# Substitutions in an antibody Fv directed at a Pantoea Icd-like protein

The target is the host cell division inhibitor Icd-like protein from Pantoea.

Target sequence: MKIQYIATSTEGTLHIKSCVLRAFIHERVVRAALMAAPDARVTHTGTFVIHTRISGDPAQILAATRAARREEEE

Starting heavy (HC) and light (LC) chains, each numbered sequentially: VH: QVQLQQSGADLVRPGASVKLSCTASGFTITDNSIHWVKQRPEQGLEWIGRIDLSFSSIKYAPKFQDKATLTADTSSNTAYLQLSSLTSEDTAVYYCGRFILIDSWGQGTTLTVSS VL: DIVMTQSQKLMSTSVGDRVSITCKASQIVDIQLAWYQQKPGQSPKPLIYLATNRHTGVPDRFTGSGSGTDFTLTINNVQSDDLADYFCLQSYDYPYTFGAGTKLELK

Computed backbone of the complex, before any changes:
């Protein structure tokens, strides 16, 4: 699983990428991220590599990134 | 386990105000958004708004912006919905919930506004 | 406001059937769509989040599908315990809005 945070002054984006065989863990990590970012928008792409993109306010997306990394370590 | 315990049924007169409570256990309201929903048989479910203490952010549906006030008390882990200038249109069941990935709802509070 | 339309207000079925409940958004909501079950006198119970993900403890016979504007909740092998009201909710844009619901009943 790869977790990447990218931000401008006005928008943060969290990228979470996983092999489709790890879909359950991917969903758990995405859930943790979204709980930390109440105003975020989310999209999914990919078939064999699932790419979830979570975007919104930089401070919220930073909190979401920390929550995602914490959940991945479990 | 995660639970949201709501205040009991209330009967109030038109023109009054009421404050409904929602107490969380199994999680803290400082780490989660709390949402409020109104349900009437003929009008279905209506989202009132949400409060998020982590970002000091409150959102209201436009139709409730002059009706509802969302607050919270972190020491008691309790969220509140205050409804003002009550009319018969405010007679409903009110739910609180943890909404973005919505994994729990309170049991609901029945409010009856009657002259 | 984004209007969520559940075109079927009432659906009649039999135990063991496969049922599909639809929800259409008036604007794109990507995958920020949830499904809830509600029985008389009870609070709504979560079934599906992010269009396709089953909530913890939800049986595999419940399947969510769709993205964008057109969404479907499919119930395979309907049980008597599945007779309830079903609502969709979009969380893409404020205010959040619910569908009017679809009641599932026995023939």
């Amino acid at each position: 699983m790869k977790i990447q945070y990218i931000a401008t002054s006005t928008e943060g984006t969290l990228h979470i990428k996983s092999c489709v065989l790890r879909a359950f863990i991917h969903e758990r990590v995405v859930r943790a991220a979204l709980m930390a970012a109440p105003d975020a928008r989310v999209t999914h792409t990919g078939t064999f590599v699932i790419h979830t993109r979570i975007s919104g306010d930089p401070a919220q997306i930073l909190a979401a990134t920390r929550a995602a990394r914490r959940e991945e370590e479990e | 386990q995660v639970q949201l315990q709501q205040s009991g049924a209330d009967l109030v007169r038109p023109g009054a105000s009421v404050k409904l409570s929602c107490t969380a256990s199994g999680f803290t309201i400082t780490d989660n958004s709390i949402h409020w929903v109104k349900q009437r048989p003929e009008q279905g479910l209506e989202w009132i708004g949400r409060i998020d203490l982590s970002f000091s952010s409150i959102k209201y549906a436009p139709k409730f912006q002059d009706k509802a006030t969302l607050t919270a008390d972190t020491s008691s882990n309790t969220a509140y919905l205050q409804l003002s200038s009550l009319t018969s249109e405010d007679t409903a069941v009110y739910y609180c919930g943890r909404f973005i990935l919505i994994d729990s709802w309170g049991q609901g509070t029945t409010l009856t506004v009657s002259s | 406001d984004i209007v969520m339309t559940q075109s079927q207000k009432l659906m009649s079925t039999s135990v063991g059937d496969r049922v599909s409940i639809t929800c259409k958004a008036s604007q794109i909501v990507d995958i920020q769509l949830a499904w809830y079950q509600q029985k008389p006198g009870q609070s709504p119970k979560p079934l599906i989040y992010l269009a396709t993900n089953r909530h913890t403890g939800v049986p595999d016979r419940f399947t969510g599908s769709g993205s964008g504007t057109d969404f479907t909740l499919t119930i395979n092998n309907v049980q008597s315990d599945d007779l309830a009201d079903y609502f969709c909710l979009q969380s893409y844009d404020y205010p959040y809005t619910f569908g009017a619901g679809t009641k599932l009943e026995l023939k």

Every structure here is modelled, and every statement about binding is a prediction drawn from those models rather than a measurement.

## HC Ser57Thr, HC Asp103Thr, LC Tyr49Val and LC Asn53His

This mutant ranks far lower than the starting design, which remains the parent sequence. It removes the salt bridge from HC Asp103 to target Arg31 and alters LC Asn53, which rests against target Glu27. The lost charge pair may matter, but the mutant cannot be placed reliably on the target.

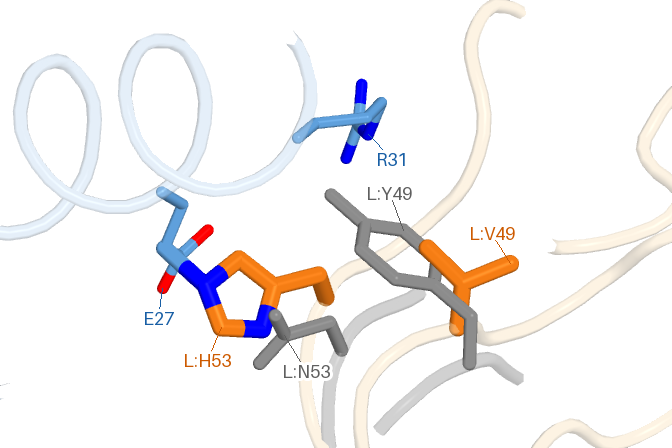
LC Asn53His and Tyr49Val near target Glu27 and Arg31, with old side chains gray, new ones orange and target residues blue. Each close-up shows one of several predicted models, with close polar atoms joined by dashes; the text follows the consensus of the predictions, so the two can differ.

## HC Thr30Ser and HC Ser54Lys

Predicted affinity is higher, and this mutant becomes the parent sequence. HC position 30 makes no lasting contact before or after, whereas HC Lys54 in CDR-H2 now grazes target Ala63. Elsewhere, HC Ile100 gains packing against target Arg31. These modest changes do not reveal which substitution helps.

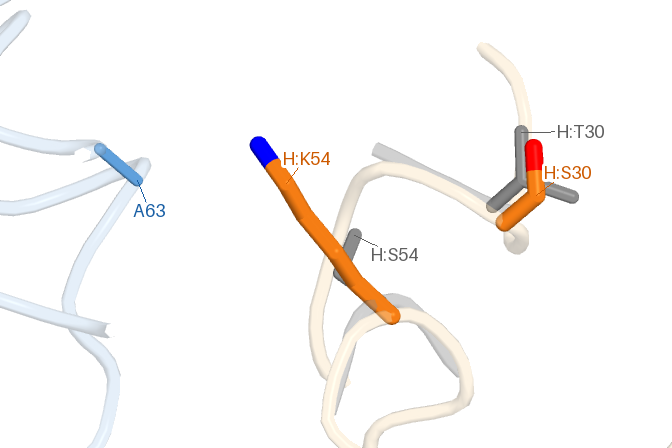
HC Ser54Lys and Thr30Ser, shown with target Ala63.

## HC Ser33Asp, HC Asp103Ser, LC Tyr49Phe and LC Asp93Leu

The combination is predicted to destabilize the complex greatly and is dropped. The parent sequence pairs HC Asp103 with target Arg31 and LC Asp93 with target Arg41. Neutral replacements cannot preserve these salt bridges, which may explain why no dependable binding mode emerges.

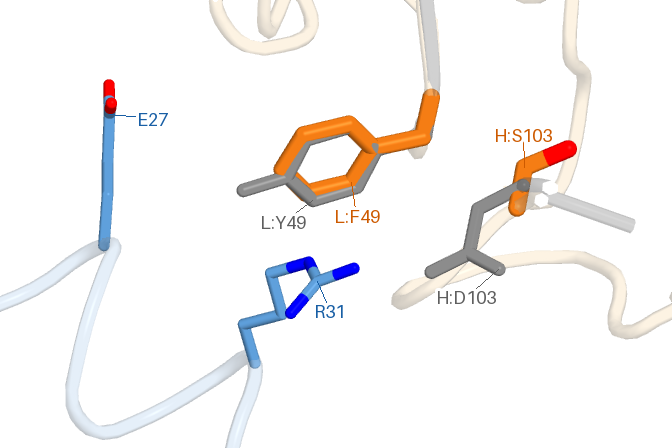
LC Tyr49Phe and HC Asp103Ser overlaid on the parent pose, with target Glu27 and Arg31.

## HC Phe99Asn, LC Leu50Phe, LC Tyr92Trp and LC Tyr94Trp

Predicted affinity is far lower, so the parent sequence stands. HC Phe99 and LC Leu50 normally cover target Leu34, while LC Tyr92 and Tyr94 hydrogen-bond to target Arg41 and Asp39, respectively. Asparagine may suit the nonpolar helix poorly, and the larger rings may crowd the interface, although the new geometry is uncertain.

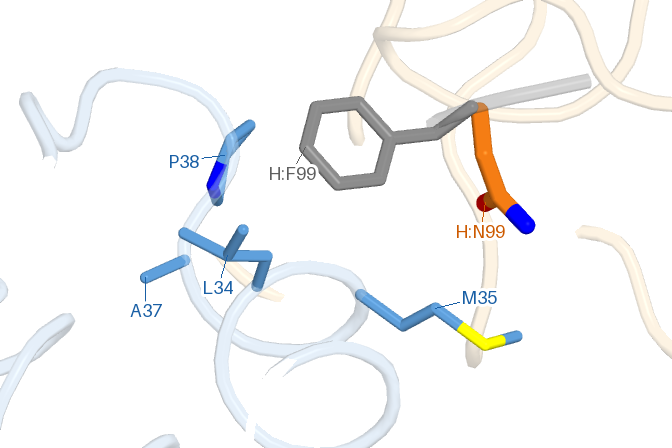
HC Phe99Asn overlaid on the parent pose, with target Leu34, Met35, Ala37 and Pro38.

## HC Ile100Asp, LC Gln32Glu, LC Leu50Tyr and LC Tyr94Lys

These substitutions are predicted to be severely damaging and are not kept. Beforehand, HC Ile100 lies against target Arg31 and Leu34, and LC Gln32 hydrogen-bonds to the backbone of target Val42. No reliable complex is obtained, but burying charges at such sites is plausibly costly.

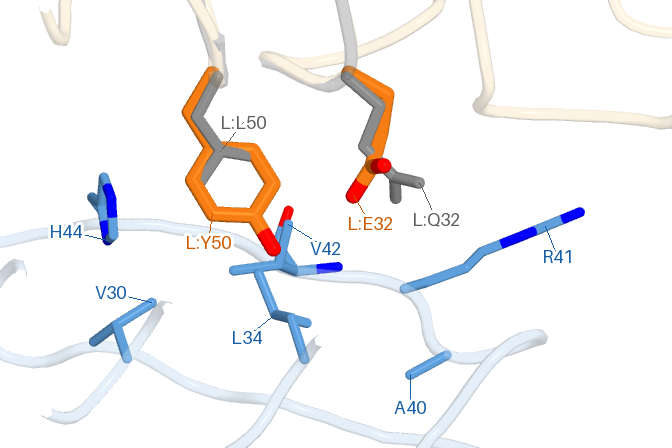
LC Leu50Tyr and Gln32Glu overlaid on the parent pose, with target Leu34, Ala40, Arg41 and Val42.

## HC Ser33Asp, HC Phe99Asn, LC Asn53Thr and LC Tyr94Phe

The mutant ranks far below the parent sequence and is discarded. It gives up the HC Phe99 ring that covers target Leu34 and Met35, along with the hydroxyl of LC Tyr94, a hydrogen-bond partner of target Asp39. Its placement is unresolved, and neither loss can be singled out.

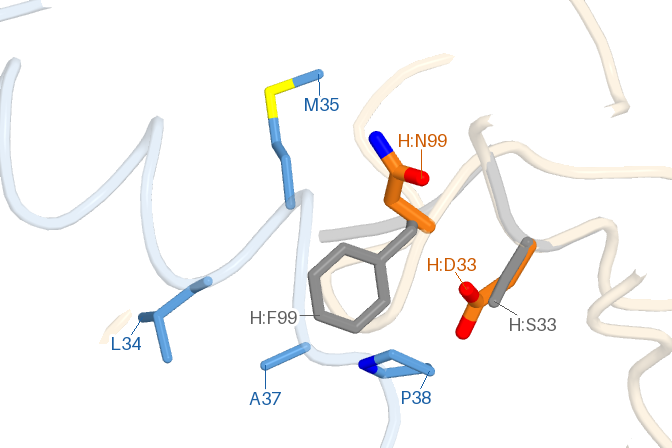
HC Phe99Asn and Ser33Asp overlaid on the parent pose, with target Leu34, Met35 and Pro38.

## HC Asp52Ile and LC Asp30Glu

This pair ranks lower and is not adopted. HC Ile52 meets target Pro38 as the aspartate did, and LC position 30 stays peripheral. HC Ser33 gains contact with that proline, but HC Phe55 loses it. Packing also disappears between HC Phe99 and target Met35, and between LC Gln32 and target Val42, so the losses may outweigh the gain.

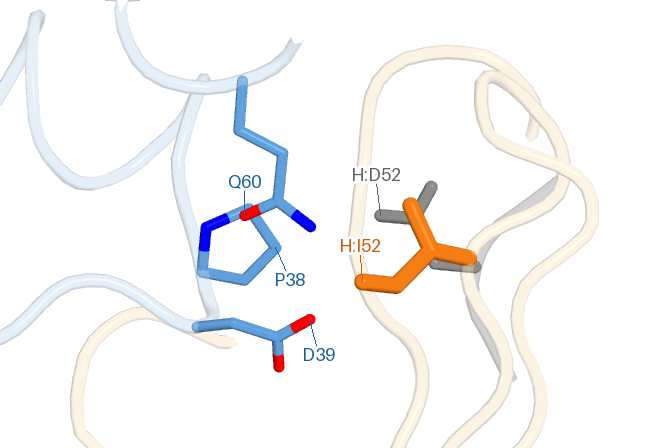
HC Asp52Ile with target Pro38, Asp39 and Gln60.

## HC Asp52Ile, HC Ile102Pro, LC Leu33Val and LC Tyr94Leu

This set is predicted to stabilize the complex, and all four substitutions enter the parent sequence. The binder shifts, bringing CDR-H3 against the target helix: HC Pro102 reaches target Met35, where isoleucine had no lasting contact, and HC Leu101 gains target Arg31 and Leu34. HC Ser33 joins HC Ile52 at target Pro38, and HC Arg98 no longer lies near the like-charged target Arg31.

In exchange, LC position 94 loses its hydrogen bond to target Asp39, HC Phe55 leaves target Pro38, and HC Phe99 leaves target Leu34. LC position 33 remains out of contact. Proline may favor a loop shape that fits the helix, but its contribution is not isolated.

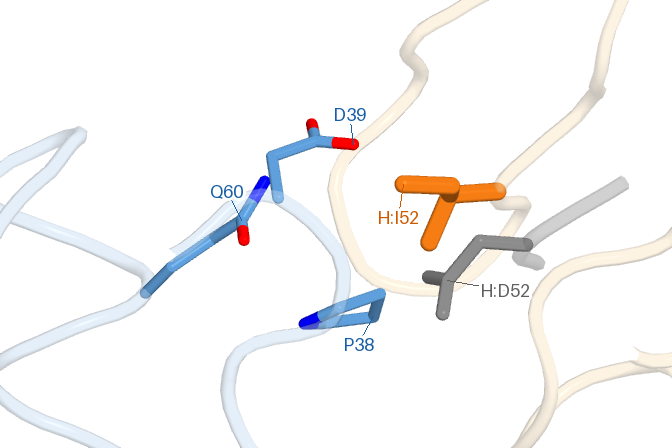
HC Asp52Ile beside target Pro38, Asp39 and Gln60.

## HC Asp31Ser, HC Ile52Asp, HC Pro102Ile and LC Val33Leu

Predicted affinity is much lower, and this partial reversal is rejected. HC Asp52 only grazes target Pro38, HC Ser33 loses it, and HC Leu101 loses target Arg31, although HC Ile102 still meets target Met35. HC position 31 and LC position 33 make no lasting contact. Gains elsewhere apparently do not compensate, suggesting that the three reverted residues were useful as a group, though HC Asp31Ser could also contribute.

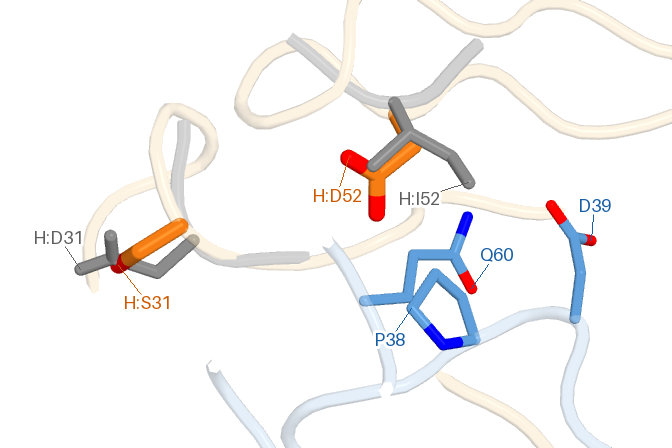
HC Ile52Asp and Asp31Ser with target Pro38, Asp39 and Gln60.

## HC Phe55Tyr, HC Leu101Ser, LC Gln32Asp and LC Thr52Ser

A large destabilization is predicted, leaving the parent sequence unchanged. Serine lacks the bulk with which HC Leu101 covers target Arg31 and Leu34. Aspartate is shorter than LC Gln32 and lacks the amide suited to bonding with the backbone of target Ala40 and Val42. Either could matter, but no trustworthy structure is available to check.

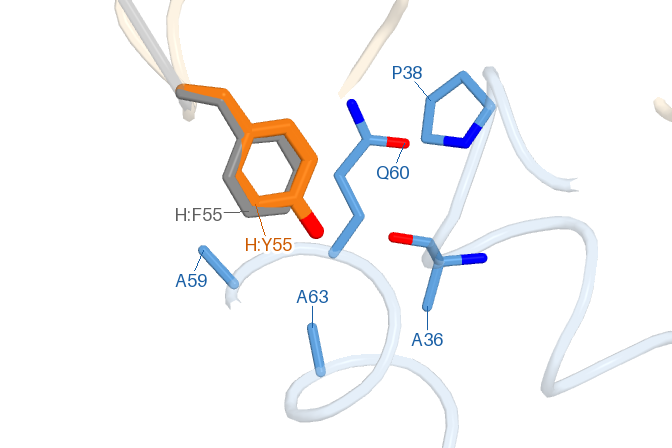
HC Phe55Tyr overlaid on the parent pose, with target Pro38, Ala59 and Gln60.

## HC Ser33Tyr, LC Asp30Tyr, LC Ile31Arg and LC Gln32Asn

Together these rank far lower and are set aside. In the parent sequence, the small HC Ser33 sits against target Pro38, while LC Ile31 and Gln32 engage target Val42. Crowding at the loop and a shorter amide at the strand are possible causes, though the mutant's orientation is uncertain.

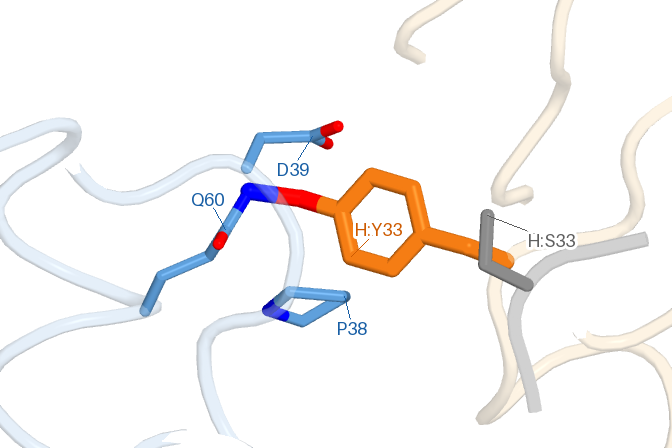
HC Ser33Tyr with target Pro38, Asp39 and Gln60.

## HC Ile52His and HC Leu101Ile

Predicted affinity is lower, and neither substitution is retained. HC His52 still meets target Pro38, while HC Ile101 keeps target Arg31 and Leu34 and adds Met35. LC Ile31 also gains target His44. The contacts therefore do not explain the decline.

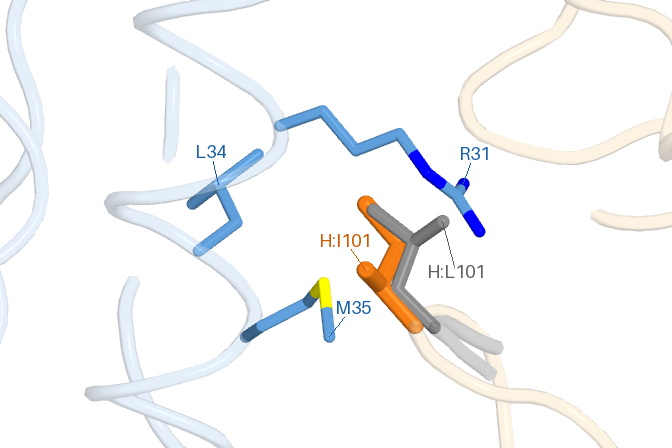
HC Leu101Ile with target Arg31, Leu34 and Met35.

## HC Phe55Leu and HC Leu101Phe

The exchange is predicted to be strongly damaging and is not carried forward. HC Leu55 keeps target Gln60 but loses Ala59, and HC Phe101 adds target Met35 to the existing helix contacts. LC Tyr96 even gains a hydrogen bond to the backbone of target Pro38. Side-chain shape may matter more here than added contact.

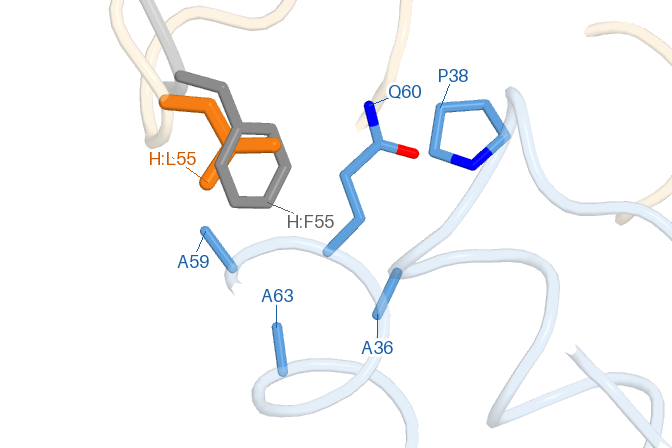
HC Phe55Leu with target Pro38, Ala59 and Gln60.

## HC Ile52Arg, HC Phe55Gln, LC Ile31Val and LC Gln32Tyr

This mutant ranks much lower, so the parent sequence is kept. Polar residues replace the CDR-H2 side chains covering target Pro38, Ala59 and Gln60, and a bulky ring replaces the backbone-binding LC Gln32. Both regions may suffer, but the model settles on no credible arrangement.

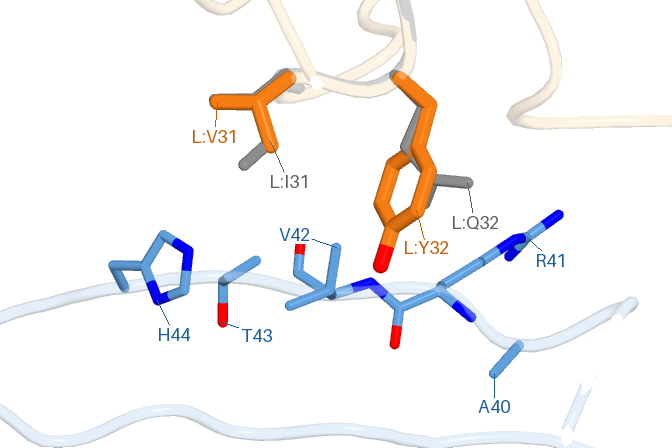
LC Gln32Tyr and Ile31Val overlaid on the parent pose, with target Ala40 through His44.

## HC Ile52Leu, HC Leu101Val, LC Tyr49Phe and LC Tyr96Glu

Predicted affinity is sharply lower, and the set is dropped. Valine may be too short to reproduce the helix contacts of HC Leu101. Glutamate at LC position 96, where tyrosine skims target Pro38, could be repelled by neighboring target Asp39. Without a dependable structure, both readings are tentative.

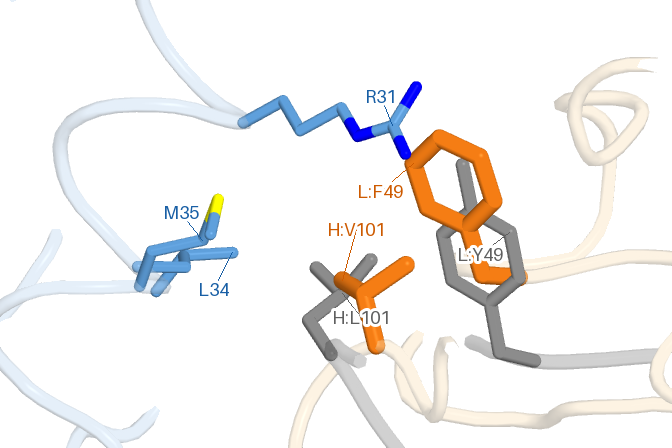
HC Leu101Val and LC Tyr49Phe with target Arg31, Leu34 and Met35.

## HC Leu101Lys and LC Ile31Thr

The pair is predicted to destabilize the complex severely and is rejected. The binder shifts, and packing gives way to glancing contact, both for HC Lys101 at target Arg31 and Leu34 and for LC Thr31 at target Val42. Both sites appear to prefer nonpolar partners, and lysine may also repel target Arg31.

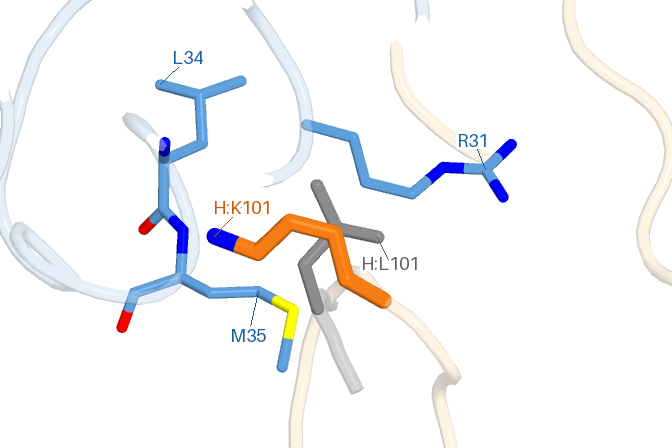
HC Leu101Lys with target Arg31, Leu34 and Met35.

## HC Ser33Lys, HC Arg50Gln, LC Asp30Glu and LC Tyr92Gln

Ranking far lower, this mutant does not replace the parent sequence. Glutamine can reproduce neither the salt bridge from HC Arg50 to target Asp39 nor the aromatic surface LC Tyr92 offers target Arg41. These losses may contribute, although the new contacts cannot be established.

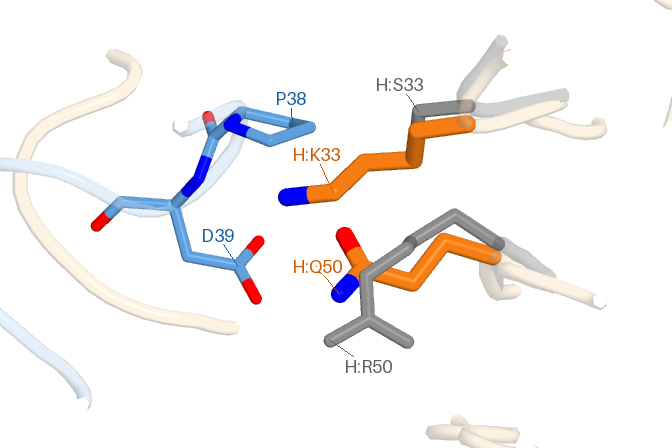
HC Ser33Lys and Arg50Gln overlaid on the parent pose, with target Pro38 and Asp39.

## HC Leu101Ile and LC Asp93Ile

These substitutions are predicted to be highly damaging and are not kept. HC Ile101 again adds target Met35, but LC Ile93 only brushes target Arg41, where aspartate formed a salt bridge. The earlier mutant containing HC Leu101Ile fell less, which points to the lost bridge, although the comparison is confounded by HC Ile52His.

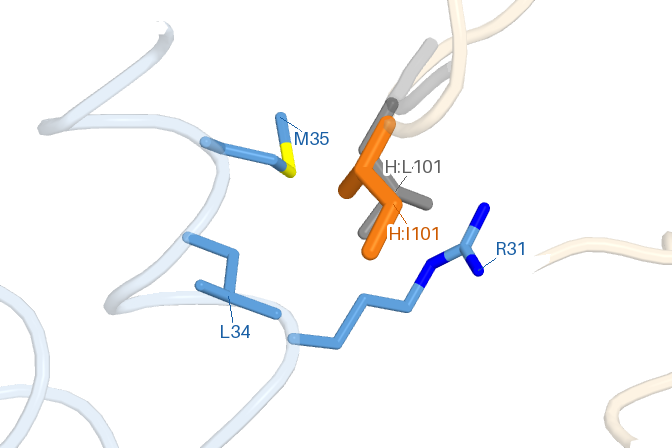
HC Leu101Ile beside target Arg31, Leu34 and Met35.

## The final design and what the predictions favor

The best design ranks far higher than the start and has a confidently modelled interface. It carries HC Thr30Ser, Asp52Ile, Ser54Lys and Ile102Pro, with LC Leu33Val and Tyr94Leu.

Final sequences: VH: QVQLQQSGADLVRPGASVKLSCTASGFTISDNSIHWVKQRPEQGLEWIGRIILKFSSIKYAPKFQDKATLTADTSSNTAYLQLSSLTSEDTAVYYCGRFILPDSWGQGTTLTVSS VL: DIVMTQSQKLMSTSVGDRVSITCKASQIVDIQVAWYQQKPGQSPKPLIYLATNRHTGVPDRFTGSGSGTDFTLTINNVQSDDLADYFCLQSYDLPYTFGAGTKLELK

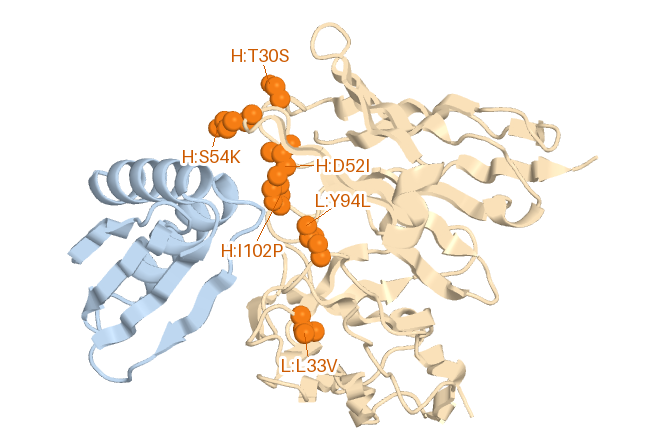
The final complex, with the target pale blue, the binder pale orange and side chains that differ from the start as orange spheres.

The predictions favor nonpolar side chains of particular shape against the target's helices and loop. HC Leu101 and Pro102 cover target Arg31, Leu34 and Met35, HC Ile52 and the small HC Ser33 meet target Pro38, and aromatic HC Phe55 lies against target Ala59 and Gln60.

Along the target strand, they favor aliphatic LC Ile31 and Leu50 at target Val42, the LC Gln32 amide for backbone hydrogen bonds, and aromatic LC Tyr92 at target Arg41. Complementary charges complete the interface, pairing HC Arg50 with target Asp39 and LC Asp93 with target Arg41. The hydrogen bond from LC Tyr94 is dispensable in this setting.

The predictions disfavor removing those salt bridges, replacing LC Gln32 or HC Leu101, and introducing polar or charged residues at the nonpolar contacts. Extra contacts alone do not ensure higher predicted affinity. Because every mutant combines substitutions, these preferences are better supported as a set than at any single position.